# Substitutions in a nanobody directed at an Lrp/AsnC family regulator

The target was an Lrp/AsnC family transcriptional regulator from Clostridia, possibly one domain of it.

Target sequence: MASRAYLLIKVSDTLDKDAFIEAVSELEKKFEVDFVDPVVGKYDLVVMIETSGSIDELARSIENLSWITKVEVLKFVALQDKRCLSLYDIESLLGGA

Starting nanobody, numbered sequentially like the target: QVQLVESGGGLVQAGGSLRLSCAASGRTKRILWMAWFRQAPGKEREFVAAVNYGGSTEYADSVKGRFTISRDNAKNTVFLQMNSLKPEDTAVYYCAARLTSWSEVEEPFFAYWGQGTQVTVSS

A model of the two together, with the target as the first chain:
Amino acid sequence: MASRAYLLIKVSDTLDKDAFIEAVSELEKKFEVDFVDPVVGKYDLVVMIETSGSIDELARSIENLSWITKVEVLKFVALQDKRCLSLYDIESLLGGA
Amino acid sequence: QVQLVESGGGLVQAGGSLRLSCAASGRTKRILWMAWFRQAPGKEREFVAAVNYGGSTEYADSVKGRFTISRDNAKNTVFLQMNSLKPEDTAVYYCAARLTSWSEVEEPFFAYWGQGTQVTVSS
Repeated sequence: MASRAYLLIKVSDTLDKDAFIEAVSELEKKFEVDFVDPVVGKYDLVVMIETSGSIDELARSIENLSWITKVEVLKFVALQDKRCLSLYDIESLLGGA
Repeated sequence: QVQLVESGGGLVQAGGSLRLSCAASGRTKRILWMAWFRQAPGKEREFVAAVNYGGSTEYADSVKGRFTISRDNAKNTVFLQMNSLKPEDTAVYYCAARLTSWSEVEEPFFAYWGQGTQVTVSS
């Protein structure tokens, strides 16, 4: 069963416009990448990934790209056969403090 | 990981019509924009038309009123209805697609490309 996550990505501020467009295109082409959305704010890109492998390993491989400075991972909540998740369970899945 | 396959090209007389199709396969859950570009012999590839998932369209000035782009989201297929064809429309027509929410429709903003289909308009 494939796992899904959002990646919140900051890019190097040394990328010019053309390099940024090309970098986004290359990220979009990765097998596990469902979409890439350039955004304005604390992060530069929002990426959806889907993989049967490790989300964390994939996120680390993406973070190692020379034009990426930070990746934050937001994993999807797994609400399989449990319809009444407690607040504690939800906080655990979201990486609560 | 989107594969694009064009069809519907061919030879047609000036004033005639042709309908191009492009079917997307692979990871097609969110193809935000699909587009047609064309490249005539000895010229740079140029934008023709684009349509987003919501149905908004963009056209090059040279084809407005003659060409209509549309898409079937359920089949991940884009169409180009080309009417009132002229010899200057002769080109290889390329299907393009992207998953990214760029606002621009120029060539560098499209990540996926088909192999092209030849359209030849004879006088």

All structures and outcomes here were computed, not measured, with each substitution's effect inferred from a predicted interface.

## Step 1: T100S

Checked in silico, T100S looked like an upgrade in binding. In CDR3, T100 had packed against target V24, V36 and P38 and hydrogen-bonded to target E28. Serine kept the hydrogen bond but gave up the packing, and binder L99 lost touch with target F35. Lost contacts hardly explain a gain, though dropping threonine's methyl group may have eased a tight fit. This variant became the template, the best design so far.

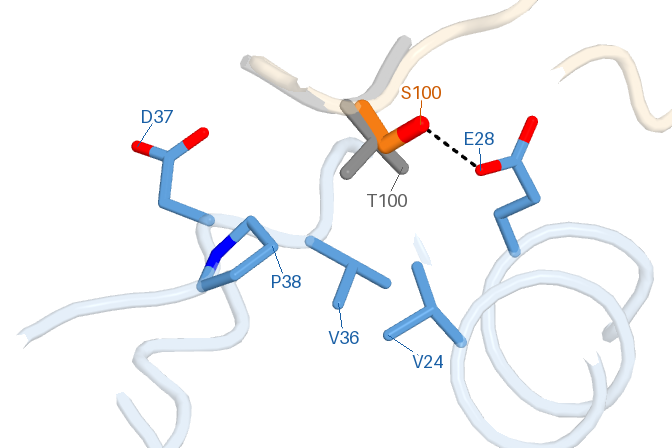
T100S beside target V24, E28, V36, D37 and P38, with the old side chain gray, the new one orange and target residues blue. The close-ups each come from a single predicted structure, whose polar contacts are dashed; a bond that most other predictions lack is treated as absent in the text.

## Step 2: S101L

S101L was a large predicted loss for binding. S101, in CDR3, had hydrogen-bonded to D37 on a target strand, whereas the leucine variant could not be placed reliably. A longer, nonpolar side chain may have been hard to fit beside that carboxylate. Serine stayed.

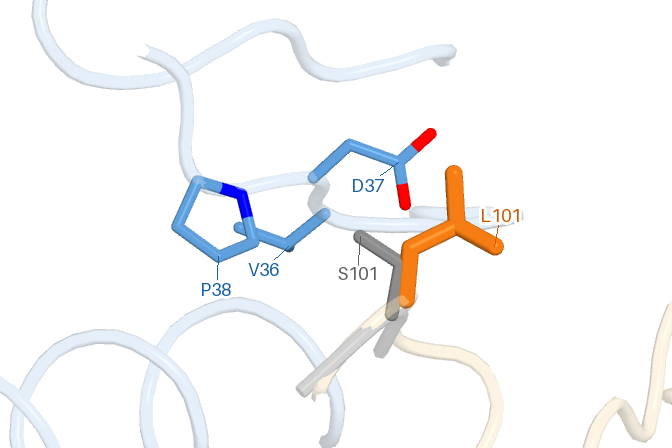
S101L beside target V36, D37 and P38.

## Step 3: R27Q/K29R/R98K/S100G

Against the template, R27Q/K29R/R98K/S100G was predicted to make a far poorer binder. In the template's CDR1, R27 had formed salt bridges with target D34 and E50 and contacted target F31, while binder K29 paired with E50. In CDR3, R98 had grazed target E28 and S100 had hydrogen-bonded to it. The variant had no dependable binding mode, so no single substitution could be blamed. None was kept.

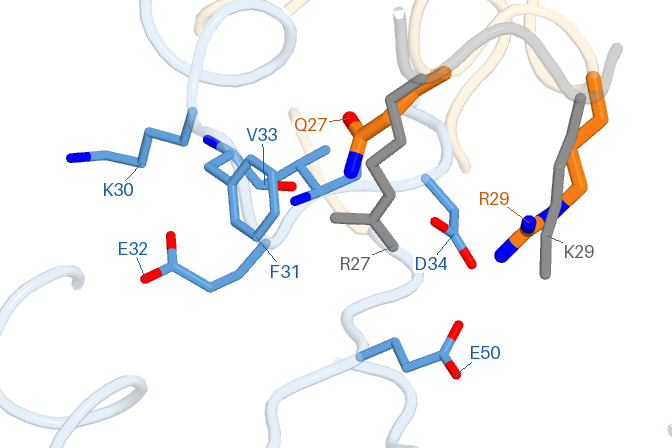
R27Q/K29R laid onto the earlier design's pose, near target K30, F31, E32, V33, D34 and E50.

## Step 4: S101W

With S101W, the nanobody was expected to bind less strongly. Once more the serine that hydrogen-bonded to target D37 was replaced, and no convincing complex emerged. Together with leucine, this suggested limited room, although size alone did not explain why the larger tryptophan cost less. The template was unchanged.

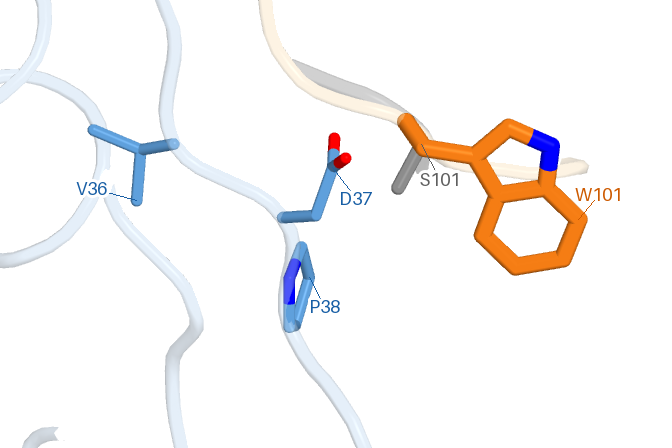
S101W beside target V36, D37 and P38.

## Step 5: L99S

The L99S variant came out as a stronger predicted binder than the template. In CDR3, L99 had packed against target E28 and hydrogen-bonded to it through the backbone. Serine preserved both contacts, added a side-chain hydrogen bond to E28 and packed against target F35. A hydroxyl plausibly suited this acidic neighbor better than a hydrocarbon did.

Elsewhere, binder R30 gained a backbone hydrogen bond to target D34 as binder R27 lost its salt bridge there, and binder S101 and Y112 gained packing on target D37 and E28, respectively. L99S was carried forward.

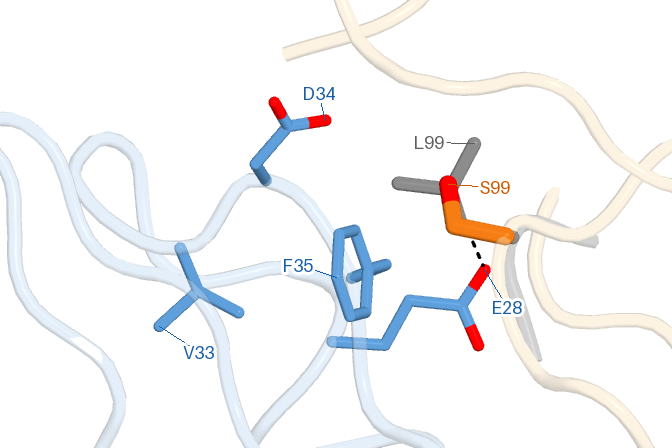
L99S beside target E28, V33, D34 and F35.

## Step 6: S99N/S100N/P108E/Y112W

Versus the template, S99N/S100N/P108E/Y112W bound worse in the model. All four sat in CDR3. N99 traded serine's hydrogen bonds to target E28 for bonds to the backbone of target D34 and V36. N100 bonded to E28 and packed on target V24, where serine had by then made only glancing contact. W112 still lay against target E28 and K29 but lacked tyrosine's bond to the E28 backbone.

E108 packed on target I21, which proline had only brushed, but brought a negative charge near target D18. CDR1 contacts shifted too, with binder R27 exchanging target E50 for D34. Repulsion or the rearranged hydrogen bonds could have hurt, but neither was isolated. The set was dropped.

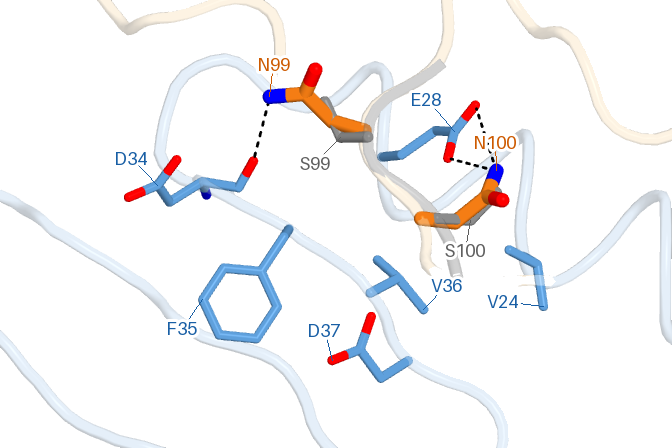
S99N/S100N beside target V24, E28, D34, F35, V36 and D37.

## Step 7: I31L/L32Y/Y53I/F109Y

Modelled together, I31L/L32Y/Y53I/F109Y looked like an improvement in binding. Binder positions 31 and 32 in CDR1 and 53 in CDR2 made no consistent target contact before or after. In CDR3, Y109 packed on target I21 just as phenylalanine had. Binder S99 gained a hydrogen bond to the backbone of target V36, while binder S101 lost its packing on target D37. An indirect effect on loop shape was possible, but this step could not assign credit. All four entered the template.

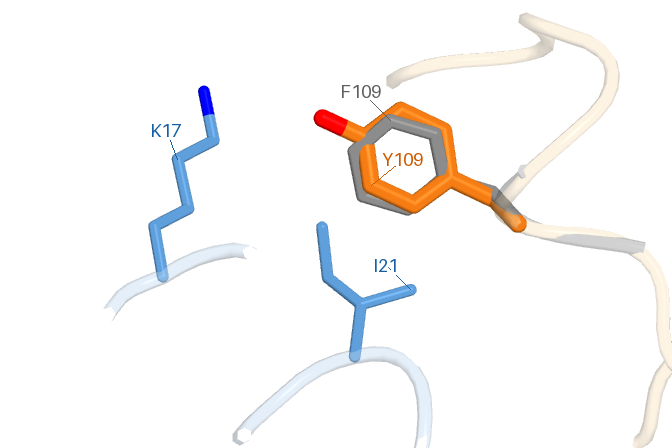
F109Y beside target K17 and I21.

## Step 8: R98F

R98F was a predicted loss for binding. Both side chains at this CDR3 position only skimmed target E28. Binder S100 gained a bond to the backbone of target V36, and binder A111 lost contact with target S25. These small shifts explained little; arginine may have supported the loop or offered a favorable charge near an acidic surface. It was retained.

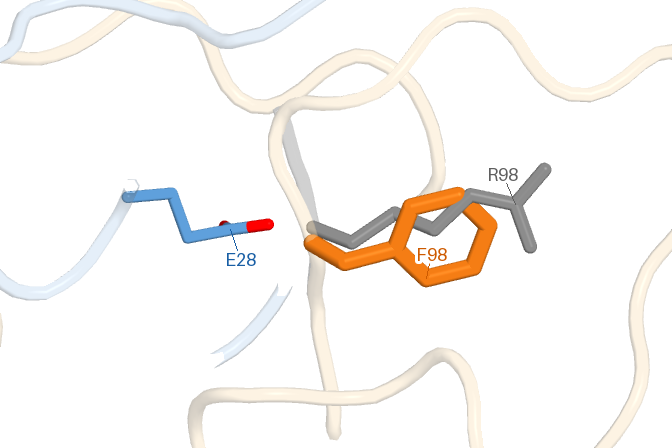
R98F beside target E28.

## Step 9: Y32L

Compared with the template, restoring leucine with Y32L was predicted to leave a much poorer binder. Neither residue steadily touched the target, yet neighboring contacts changed. Binder K29 lost its packing on target V33, and binder S99 moved its bond from the backbone of target V36 to that of D34. New contacts from binder S100 and S101, to target E28 and D37, evidently did not compensate.

The reversal showed that tyrosine mattered in this background, perhaps because its ring helped position the binding loops. Y32 stayed.

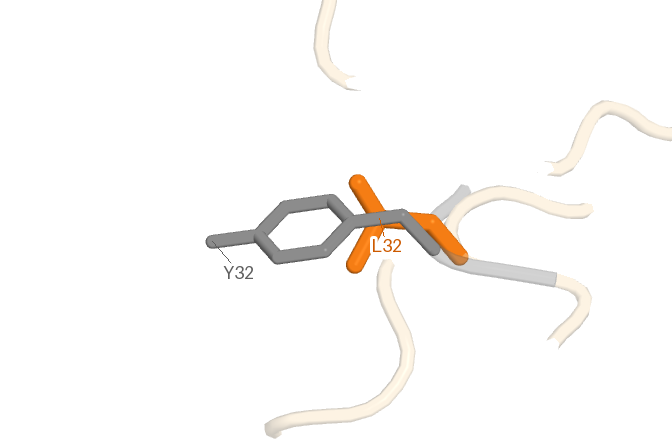
Y32L, with no target residue close enough to be drawn.

## Step 10: Y109F

Carrying Y109F, the nanobody was expected to bind about as strongly as before. Either ring packed against I21 on the target helix, so the hydroxyl appeared dispensable, and F109Y was unlikely to have driven the gain in step 7. The template kept tyrosine.

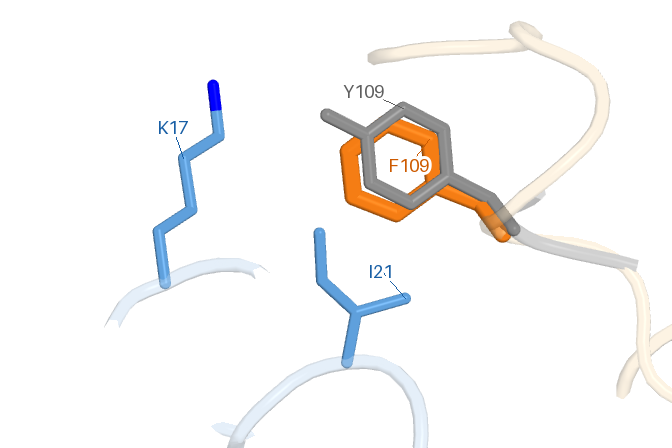
Y109F beside target K17 and I21.

## Step 11: R27P

The R27P variant was comparable to the template in predicted binding. Arginine had packed on target F31, hydrogen-bonded to its backbone and formed a salt bridge with target E50. Proline kept only the packing, and binder W102 lost contact with target I21. The polar contacts apparently contributed little on balance, as often happens when water competes for them. R27P was not adopted.

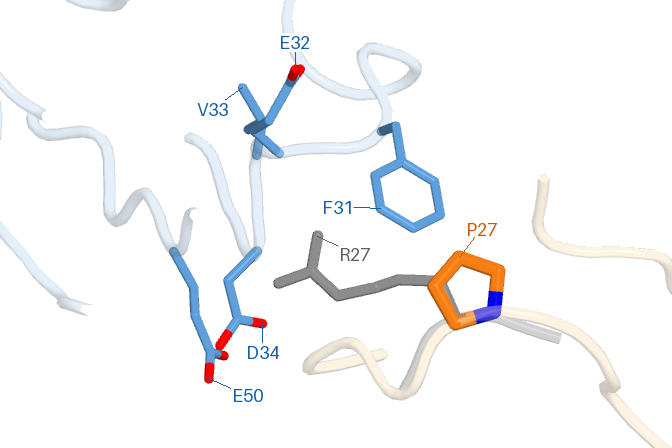
R27P beside target F31, E32, V33, D34 and E50.

## Step 12: S101V

Relative to the template, S101V bound about equally well in the model. Valine kept the backbone hydrogen bond to target D37 and replaced the hydroxyl's bond with packing. The hydroxyl was therefore not essential, and the trouble with leucine and tryptophan more likely reflected bulk, although those were tried on an earlier template. Serine remained.

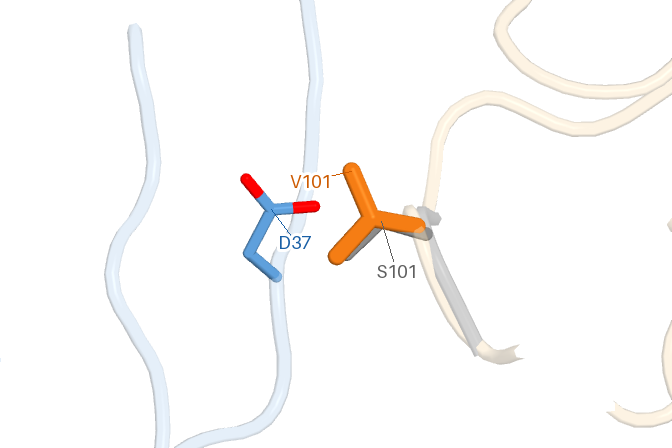
S101V beside target D37.

## Step 13: K29R

In silico, K29R looked like a downgrade in binding. The binder's lysine had hydrogen-bonded to the backbone of target E28, K30 and V33, where a helix gives way to a loop, and packed on target V33 and D34. Arginine bonded to target K30, F31 and V33 instead, losing the E28 bond and the V33 packing. With charge conserved, the likely difference was shape: a compact ammonium group may fit this cluster of carbonyls better than a flat guanidinium. Lysine was kept.

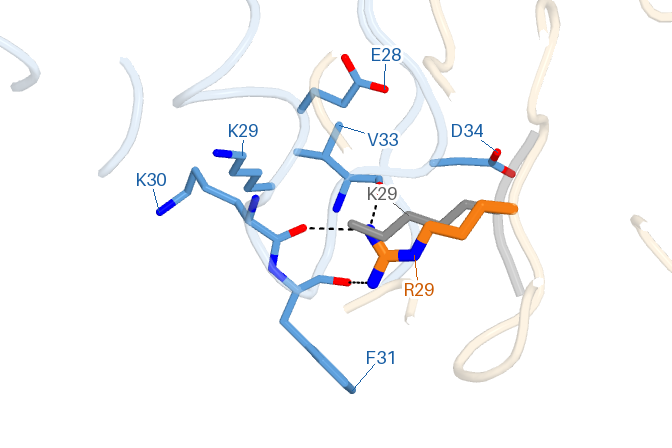
K29R on the binder, beside target E28, K29, K30, F31, V33 and D34.

## Step 14: R27S/R98D/S99K/Y109H

R27S/R98D/S99K/Y109H was a severe predicted loss for binding, with no trustworthy model of the complex. The set replaced the binder residues that had met target F31 and E50 (R27), E28 and V36 (S99), and I21 (Y109). It also reversed the charge at binder position 98, near target E28. Repulsion there, or crowding by lysine at 99, was plausible but unproven. The template stood.

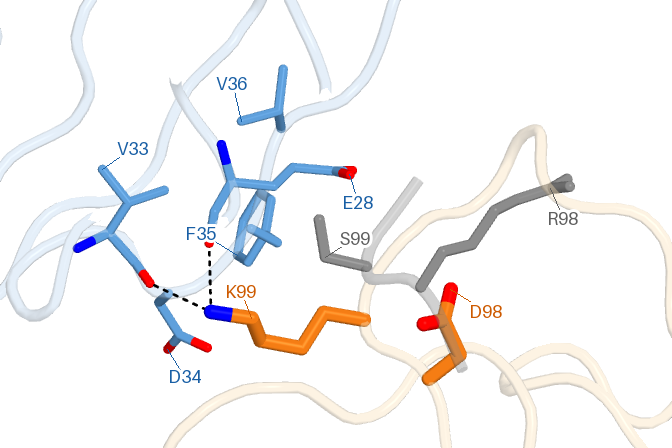
S99K/R98D beside target E28, V33, D34, F35 and V36.

## Step 15: R27G/S99L/S100G/Y112R

Against the template, R27G/S99L/S100G/Y112R was predicted to give a far weaker binder, and its position on the target was uncertain. It removed R27's side chain from beside target F31 and E50, undid the favorable L99S, and replaced the ring lying on target E28 and K29 with a positive charge. S100 had made only light contact, but the two glycines may have loosened their loops. The effects could not be separated, and none of these substitutions went forward.

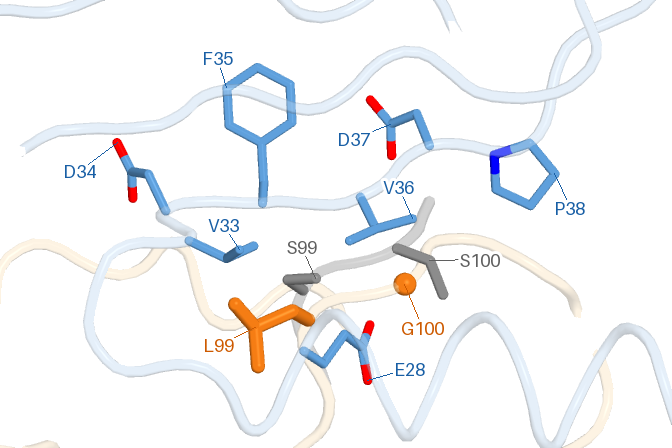
S99L/S100G beside target E28, V33, D34, F35, V36, D37 and P38.

## Step 16: Y112F

With Y112F, the nanobody was expected to bind more strongly. Phenylalanine kept this CDR3 position's packing against target E28 and K29 but lost the hydrogen bond to the E28 backbone, and binder K29 lost its packing on target V33. The contacts did not account for the gain; perhaps the hydroxyl's bond had not repaid the cost of shedding water. Y112F was accepted.

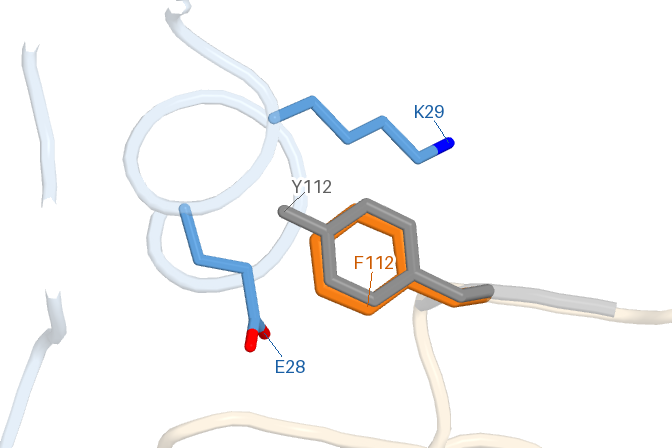
Y112F beside target E28 and K29.

## The resulting design

The best design carried I31L/L32Y/Y53I/L99S/T100S/F109Y/Y112F. It was predicted to bind far better than the starting nanobody, with a confidently modelled interface.

Final sequence: QVQLVESGGGLVQAGGSLRLSCAASGRTKRLYWMAWFRQAPGKEREFVAAVNIGGSTEYADSVKGRFTISRDNAKNTVFLQMNSLKPEDTAVYYCAARSSSWSEVEEPYFAFWGQGTQVTVSS

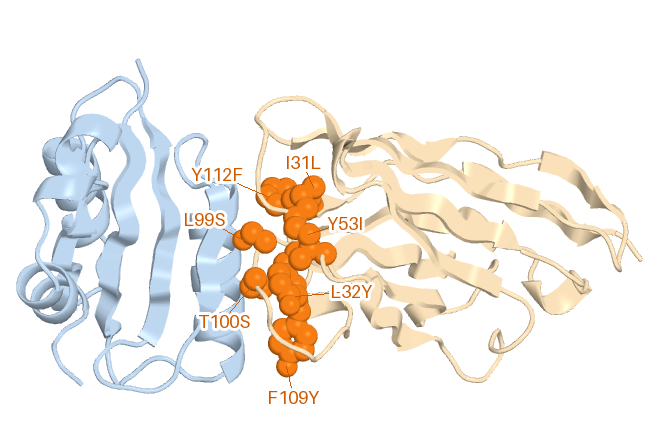
The whole final complex, with the target pale blue, the binder pale orange and side chains that differ from the start as orange spheres.

## What this target wants from a binder

The predictions favored compact CDR3 side chains between the target's helix and strand: serine at 99, bonding to target E28 and V36, serine at 100, and serine or valine at 101 against target D37. Aromatic rings covered the helix, with binder W102 on target F20, I21, V24 and P38, either tyrosine or phenylalanine at 109 on target I21, and preferably phenylalanine at 112 on target E28 and K29.

In CDR1, the models favored lysine at 29 for the target's backbone carbonyls and tyrosine at 32 despite its lack of direct contact, while position 27 tolerated proline. Binder R30 paired with target D37, but like W102 it was never varied, so its importance was inferred from contacts alone.

On the binder, the predictions argued against leucine or tryptophan at 101, arginine at 29, leucine at 32 and phenylalanine at 98. Glycines in the loops and acidic residues near the target's carboxylates also warranted caution, though they appeared only in combinations.